Engineer: What is the target, and where does the binder sit on it?

Analyst: It is an adenylate/guanylate cyclase domain-containing protein from a Chloroflexota bacterium, possibly just one domain of it. The site spans helices, strands and loops, mixing hydrophobic side chains with charged ones.

Engineer: The target sequence is: MGVLFADVRGYTARTETTSPEDMARLMNRFYAAAIHVLSHHDAVIDKLVGDEVMALFIQGFAGKTYIEKMAASAEDLLRDIGFGKHDPWLPVGIGLDFGRAFVGNVGTAGVKDFTALGDVVNTAARIQGHAQPGQIVMTERVYEVVGSRYPDAPFAELTLKGKREPVPTRIVDLSAAPVAP

The starting design, a 72-residue minibinder, is: SIGMRKVVEIAKEIIKKNPGKSEEELIELFAKELKKNGYDLEEAKKSEENRIYYILIIKTFPQVFNLYLASR

Predicted starting complex, target first:
């Protein structure tokens, strides 16, 4: 399973200086972009709450290339926001991992309590916290599949809460330069 | 099997074509439209191997519906 986390940098600070109506309009624009881009790549959106989007890339929906679709959707989402093209309208960072996860009910047996659990979910959530606006932080195991698209992505070992060992990652930055043909 | 791109397209069309209906009424129409497109949600939720796909598909509908409400 592939896991994508997208999160808005500086969300709490923005809520303090932006009207509730303008904030809702901005977040609904983000949710609409996320649903459009992520569903285009056959992702399932697990969470769409506050400043956070969590998407699952499952072989049963996305097919054999679900890891490649995950990386492409992360890139497409940031480009739809404007990174690498024009002034971005939202400071979003993305974290990617893939691995084994439990998918099922947590708490009640209701559909809304159905989610994914596992080390891959926690890792994706924590590495996205190291993504600056316009960055995709991916684990080395994601990069092993998709790295030919990002030959110059710098390496970083991240110390993450609850992890015994540093997590090897690569950083793809769409904010700094236009994509060459 | 059905892809999530198609699932979301169907959800958007059902919501657009049926203004004023409740979320529950729209979910029923959504299930019927998926069946016409070769995916039977009632059969999927009975199958152990397909139950996860049923739950993930039905979980998607409120997300699309809430965006429609916000755009009004």
């Amino acid at each position: 399973m592939g896991v994508l986390f997208a999160d808005v940098r500086g969300y709490t600070a923005r809520t303090e200086t932006t009207s509730p109506e303008d904030m809702a309009r901005l977040m609904n624009r983000f949710y609409a972009a996320a649903i459009h881009v992520l569903s285009h790549h056959d992702a399932v959106i697990d969470k769409l709450v506050g400043d956070e989007v969590m998407a699952l890339f499952i072989q049963g929906f996305a097919g054999k290339t679900y890891i490649e679709k995950m990386a492409a959707s992360a890139e497409d989402l940031l480009r739809d926001i404007g990174f690498g093209k024009h002034d971005p309208w939202l400071p979003v960072g993305i974290g990617l991992d893939f691995g084994r996860a439990f998918v099922g009910n947590v708490g009640t047996a209701g559909v809304k309590d159905f989610t994914a659990l596992g080390d891959v979910v926690n890792t994706a959530a924590r590495i996205q916290g190291h993504a600056q606006p316009g960055q995709i932080v991916m684990t080395e195991r994601v990069y092993e599949v998709v790295g030919s698209r990002y030959p110059d992505a710098p390496f970083a070992e991240l110390t993450l809460k609850g992890k015994r060992e540093p997590v090897p990652t690569r950083i793809v930055d769409l904010s700094a330069a236009p994509v060459a043909p | 099997s059905i892809g999530m791109r198609k699932v979301v397209e169907i959800a958007k069309e059902i919501i657009k074509k049926n203004p004023g209906k409740s979320e529950e009424e729209l979910i029923e129409l959504f299930a019927k439209e998926l069946k016409k497109n070769g995916y039977d949600l009632e059969e999927a939720k009975k199958s152990e191997e397909n139950r996860i796909y049923y739950i993930l598909i039905i979980k998607t509908f409120p997300q699309v519906f809430n965006l429609y409400l916000a755009s009004r």

What does the mutation V8N do?

Analyst: All structures and binding changes here are predictions, not measurements. V8N is predicted to impair binding greatly. V8, in the binder's first helix, rests against target S39, and with asparagine the binder has no reliable placement. A polar amide may be costly to bury where a small hydrophobic group fits.

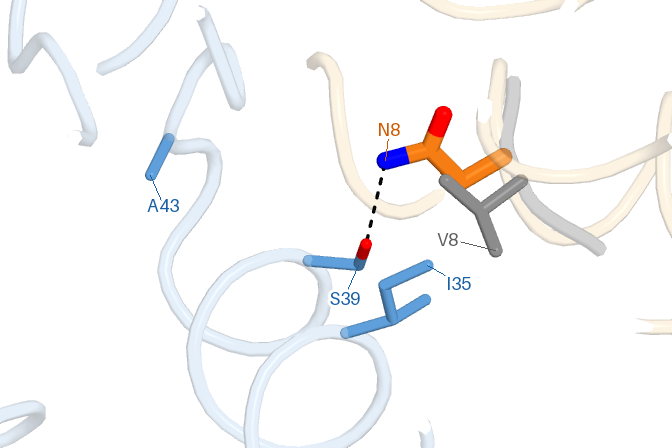
V8N with target I35, S39 and A43, showing the old side chain in gray, the new one in orange and target residues in blue. The close-ups each come from a single predicted structure, whose polar contacts are dashed; the description keeps to bonds found in a majority of the models.

Engineer: What about Q63G?

Analyst: It is predicted to impair binding severely. Q63, in the binder's fourth helix, hydrogen-bonds to the backbone of target I45 and lies against I45 and L48. With glycine, the bound arrangement is uncertain. Glycine removes the side chain and tends to destabilize helices, and either effect could matter.

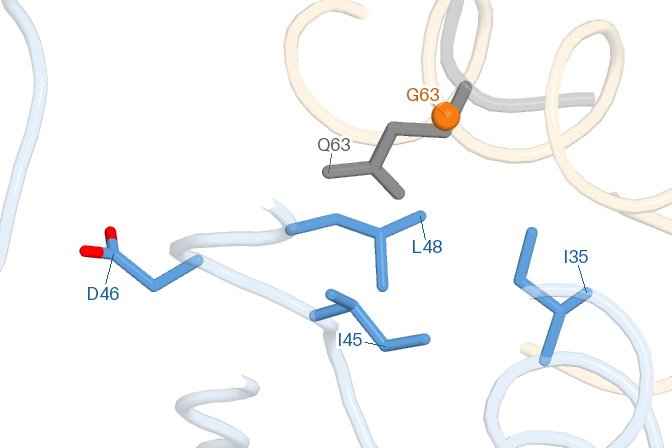
Q63G laid onto the earlier design's pose, with target I35, I45, D46 and L48.

Engineer: And I52G together with K59S?

Analyst: The pair is predicted to impair binding heavily. In the fourth helix, I52 touches target V103, while K59 forms a salt bridge with target D46 and hydrogen-bonds to the backbones of D46 and F114. The short replacements probably cannot reach those partners, but the variant has no dependable complex, and the mutations' effects cannot be separated.

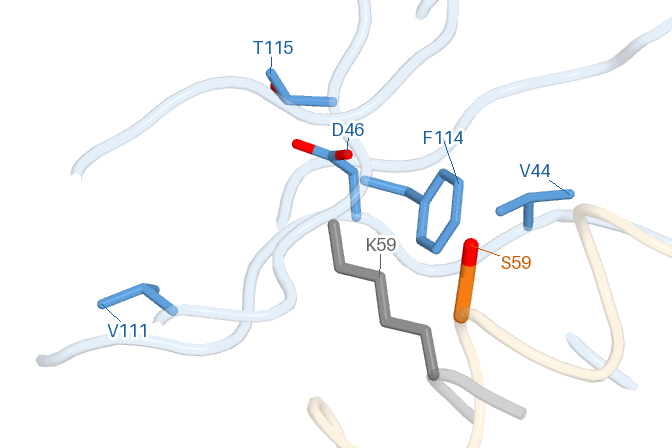
K59S with target V44, D46, V111, F114 and T115.

Engineer: How does M4F fare?

Analyst: It is predicted to impair binding sharply. M4, in the first helix, nestles among target D42, A43, V44 and F61, and its backbone hydrogen-bonds to D42. Phenylalanine leaves the docking unresolved. Both are hydrophobic, so the rigid ring may simply not fit where a flexible chain does.

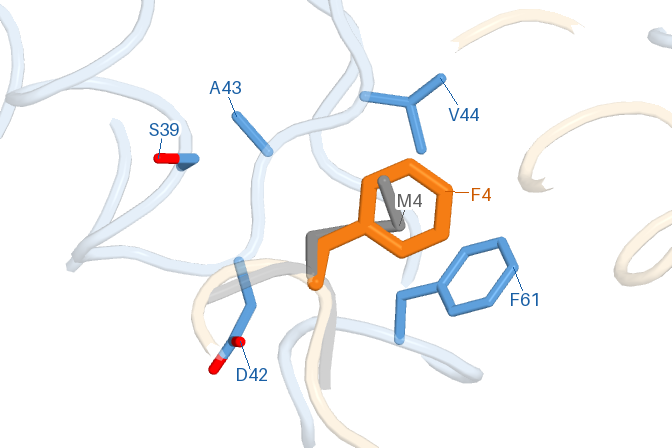
M4F with target S39, D42, A43, V44 and F61.

Engineer: What happens with R5P and L67M?

Analyst: This variant is predicted to impair binding greatly, and its position on the target is unclear. Binder R5 uses its backbone to hydrogen-bond with target S39 and D42, and leans on H40. Binder L67 covers Y31, A32 and I35 on a target helix. Proline lacks a backbone amide hydrogen and could distort the first helix, though methionine may contribute too.

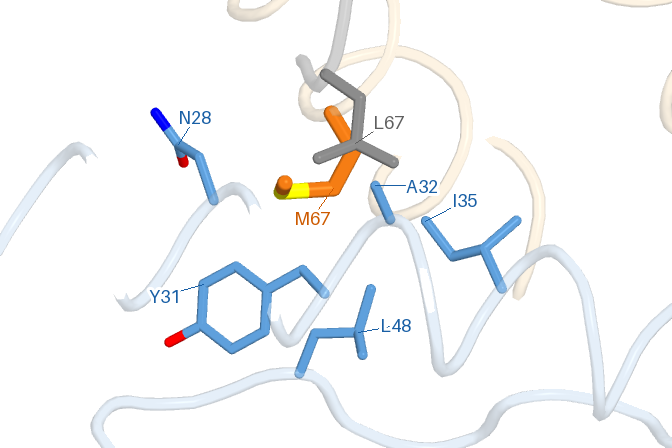
L67M with target N28, Y31, A32, I35 and L48.

Engineer: And M4L with I55N?

Analyst: Together they are predicted to impair binding severely, with no trustworthy bound structure. Leucine puts a branched chain where M4 meets target V44 and F61, and asparagine puts a polar group where binder I55 meets target F114. Either could be responsible. The starting design remains the running best.

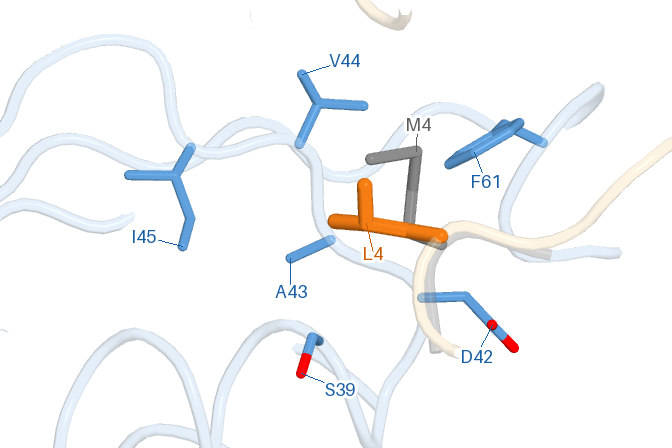
M4L with target S39, D42, A43, V44, I45 and F61.

Engineer: What do L56F and I58S do?

Analyst: They are predicted to improve binding, and this variant becomes the running best. Binder L56, in the fourth helix, contacts target V44, F61, V103 and F114. Phenylalanine keeps V44 and V103 and trades the others for the target's D46, L56 and I58. Binder I58 only grazes target V111, and serine makes no lasting contact. The larger ring plausibly fills this hydrophobic patch better, although neither mutation appears alone.

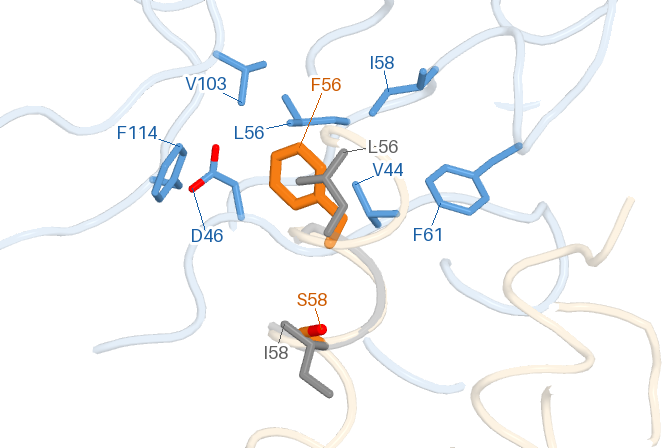
Binder L56F and I58S with target V44, D46, L56, I58, F61, V103 and F114.

Engineer: From there, what about V8W with F56L?

Analyst: That combination is predicted to impair binding greatly, and no convincing complex emerges. It takes the new ring out of the hydrophobic patch and puts a very bulky side chain where V8 meets target S39. Since the starting design docks with leucine at 56, crowding by tryptophan seems the likelier cause.

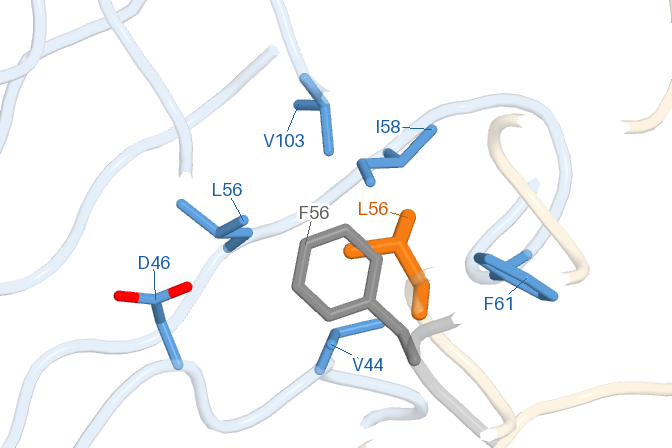
Binder F56L with target V44, D46, L56, I58, F61 and V103.

Engineer: How about P62R?

Analyst: It is predicted to improve binding and joins the running best. Neither residue has a persistent contact with the target. Elsewhere, binder I52 gains target F114, while binder F56 gains F61 and F114 and leaves D46. Removing a proline from the fourth helix may let it settle better against the hydrophobic patch, an indirect effect.

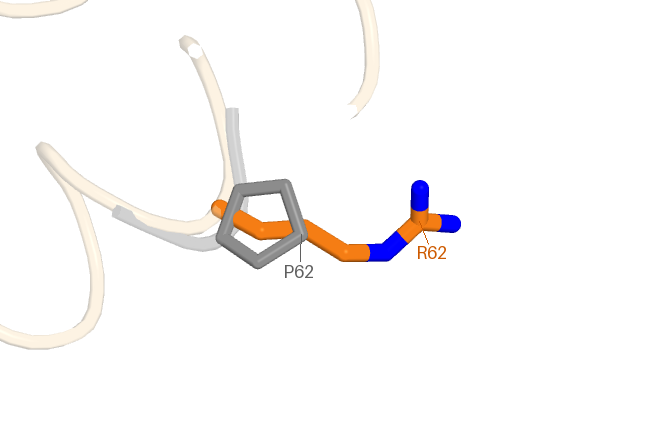
P62R, with no target residue near enough to be drawn.

Engineer: What comes of G3E, Y53S, I57V and A70G together?

Analyst: They are predicted to impair binding heavily. E3, in a binder loop, brings a negative charge near target D42. Binder Y53 lies against target G60 and F61, whereas serine keeps only F61, and shortening I57 loses its own contact with F61. A70G gives up a faint touch on target N28, and binder L67 loses I35. Repulsion and thinner packing may both contribute.

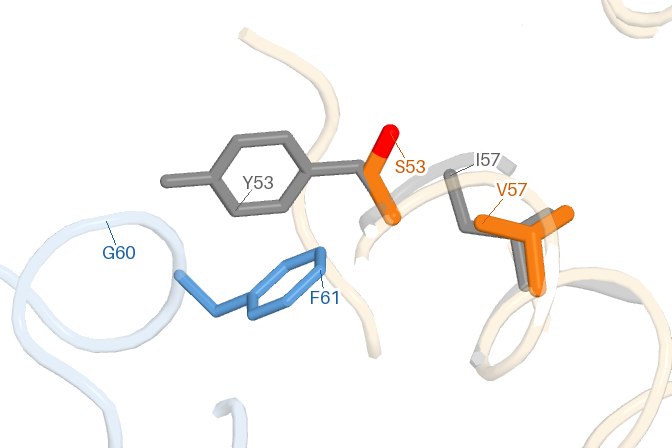
Y53S and I57V with target G60 and F61.

Engineer: And M4R, I52E, L67V and A70N?

Analyst: This set is predicted to impair binding severely, leaving no credible placement. Charges replace binder M4, beside target V44 and F61, and binder I52, beside V103 and F114. Valine shortens the side chain covering target N28, Y31, A32 and I35, and asparagine enlarges one that just brushes N28. Burying charge is a plausible cost, but no mutation is isolated.

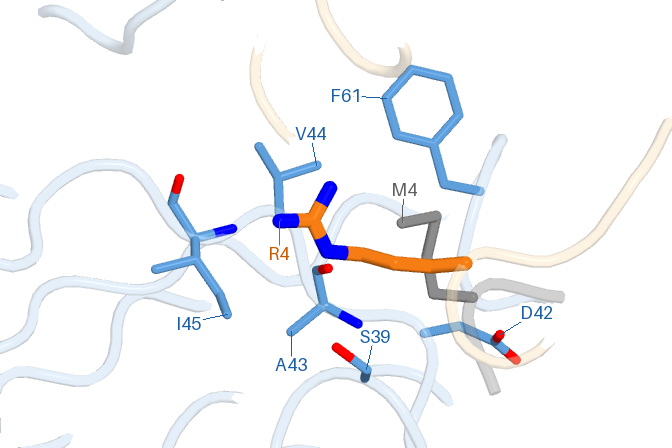
M4R with target S39, D42, A43, V44, I45 and F61.

Engineer: What about R51Y, I52M, I55E and S71M?

Analyst: These are predicted to improve binding, and all enter the running best. R51 and S71 have no stable target partners, but Y51 reaches target F114, and M71 lies on N28 and A32. M52 keeps isoleucine's contacts with target V103 and F114, and E55 still touches F114, presumably through its carbon stem. Binder L67 loses target I35. Wider coverage along the fourth helix may explain the gain, with the credit belonging to the set.

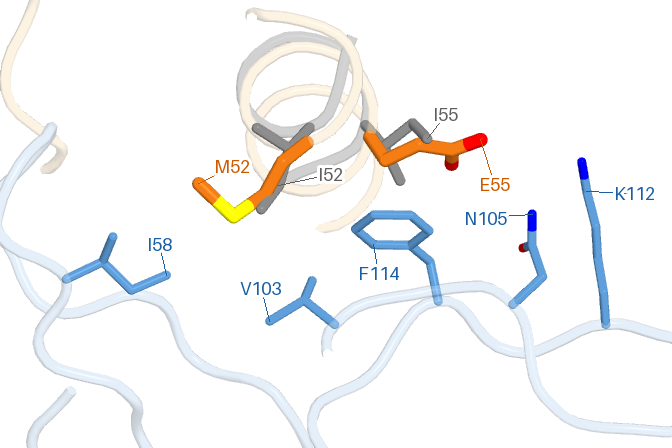
I52M and I55E with target I58, V103, N105, K112 and F114.

Engineer: How do Y53N and Q63I fare?

Analyst: They are predicted to leave binding about the same, so neither is kept. I63 loses glutamine's hydrogen bond but still lies against target I45 and L48. N53 retains target F61 without G60, binder Y51 loses F114, and binder K59 comes near the like-charged target K47. Set beside Q63G, this suggests that packing or helix support at 63 matters more than the hydrogen bond.

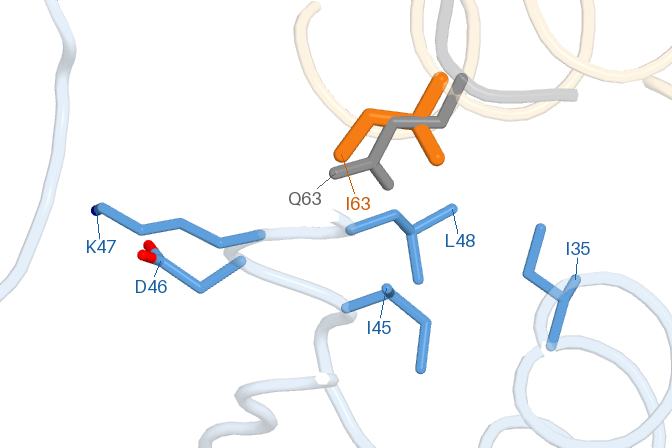
Q63I with target I35, I45, D46, K47 and L48.

Engineer: What do K12E, E55F, K59E and V64L do?

Analyst: They are predicted to impair binding. E12 turns a glancing contact with target H36 into a hydrogen bond, L64 sits more fully on target I35 than valine does, and F55 keeps F114. However, E59 loses lysine's hydrogen bonds and its salt bridges to target D46 and D113. A carboxylate facing those acidic residues may outweigh the added contacts.

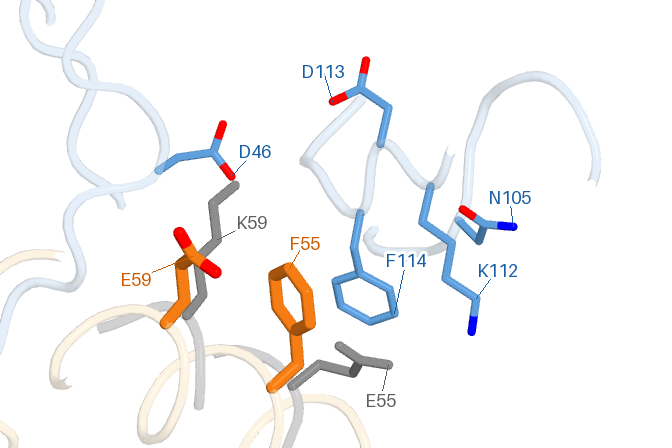
K59E and E55F with target D46, N105, K112, D113 and F114.

Engineer: And K59I alone?

Analyst: Predicted binding is essentially unchanged, and the running best keeps lysine. Isoleucine gives up the salt bridges and hydrogen bonds and instead rests on target F114. Hydrophobic contact may compensate, or those polar bonds may barely repay the cost of shedding water. Losing them is therefore unlikely by itself to explain the variants containing K59S or K59E.

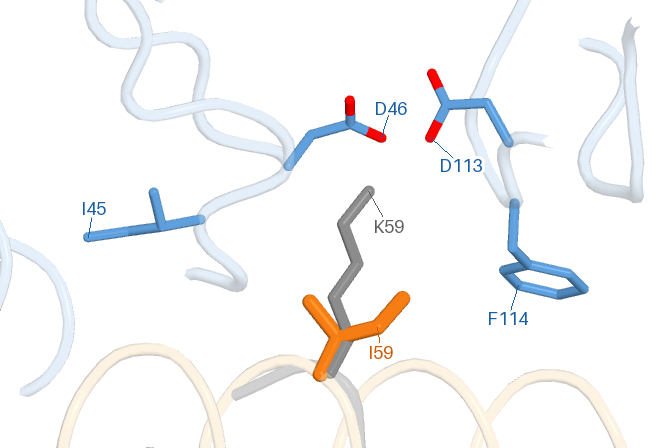
K59I with target I45, D46, D113 and F114.

Engineer: What about Y51F, M52Y, E55I and Q63F?

Analyst: The combination is predicted to impair binding greatly. F51 and I55 still touch target F114, while Y52 exchanges V103 for F61. F63 loses the hydrogen bond to target I45 and meets D46 as well as I45 and L48. Binder M71 loses target A32, and binder Y53 gains a hydrogen bond to G60's backbone. The rings at 52 and 63 may fit poorly, but the contacts do not clearly explain so large a loss.

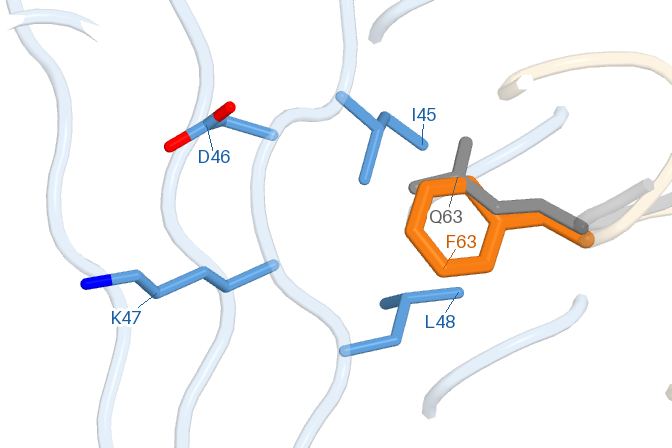
Q63F with target I45, D46, K47 and L48.

Engineer: And M4K with M71H?

Analyst: They are predicted to impair binding sharply, and the binder cannot be placed with confidence. Lysine brings charge to M4's spot beside target V44 and F61, while the more polar histidine replaces methionine against N28 and A32. The result fits a preference for methionine at 4, though M71H may share the blame.

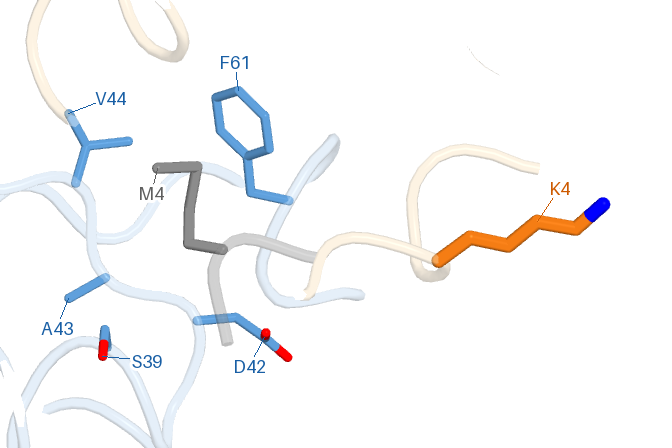
M4K laid onto the earlier design's pose, with target S39, D42, A43, V44 and F61.

Engineer: Which design is best overall?

Analyst: The one carrying R51Y, I52M, I55E, L56F, I58S, P62R and S71M. Together these are predicted to improve binding greatly over the start, with a confidently modelled interface. Its sequence is: SIGMRKVVEIAKEIIKKNPGKSEEELIELFAKELKKNGYDLEEAKKSEENYMYYEFISKTFRQVFNLYLAMR

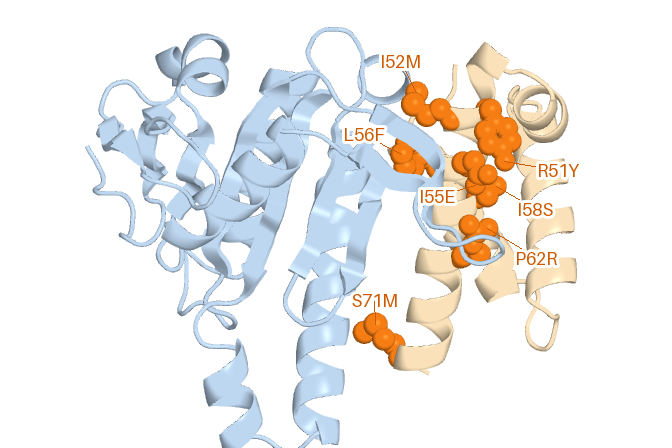
The whole final complex, with the target pale blue, the binder pale orange and side chains that differ from the start as orange spheres.

Engineer: So what does this target want from a binder?

Analyst: The predictions favor broad hydrophobic coverage from the fourth helix. Binder F56 sits centrally against target V44, L56, I58, F61, V103 and F114. Around it, binder Y51, M52 and E55 cover F114, and Y53 and I57 cover F61, while L67 and M71 extend onto the target helix around N28 and A32. Arginine is favored over proline at binder position 62. Position 63 appears to suit a medium-sized side chain, glutamine or isoleucine, against target I45 and L48, and position 59 accepts lysine or isoleucine.

In the binder's first helix, the predictions favor flexible methionine at 4, an intact hydrogen-bonding backbone at 5 and small, hydrophobic valine at 8. The clearest things to avoid are phenylalanine at 4, asparagine at 8 and glycine at 63. Less certainly, since they come with other mutations, the predictions also disfavor charge at 4, proline at 5, bulky rings at 8, 52 and 63, and acidic side chains facing target D42, D46 or D113.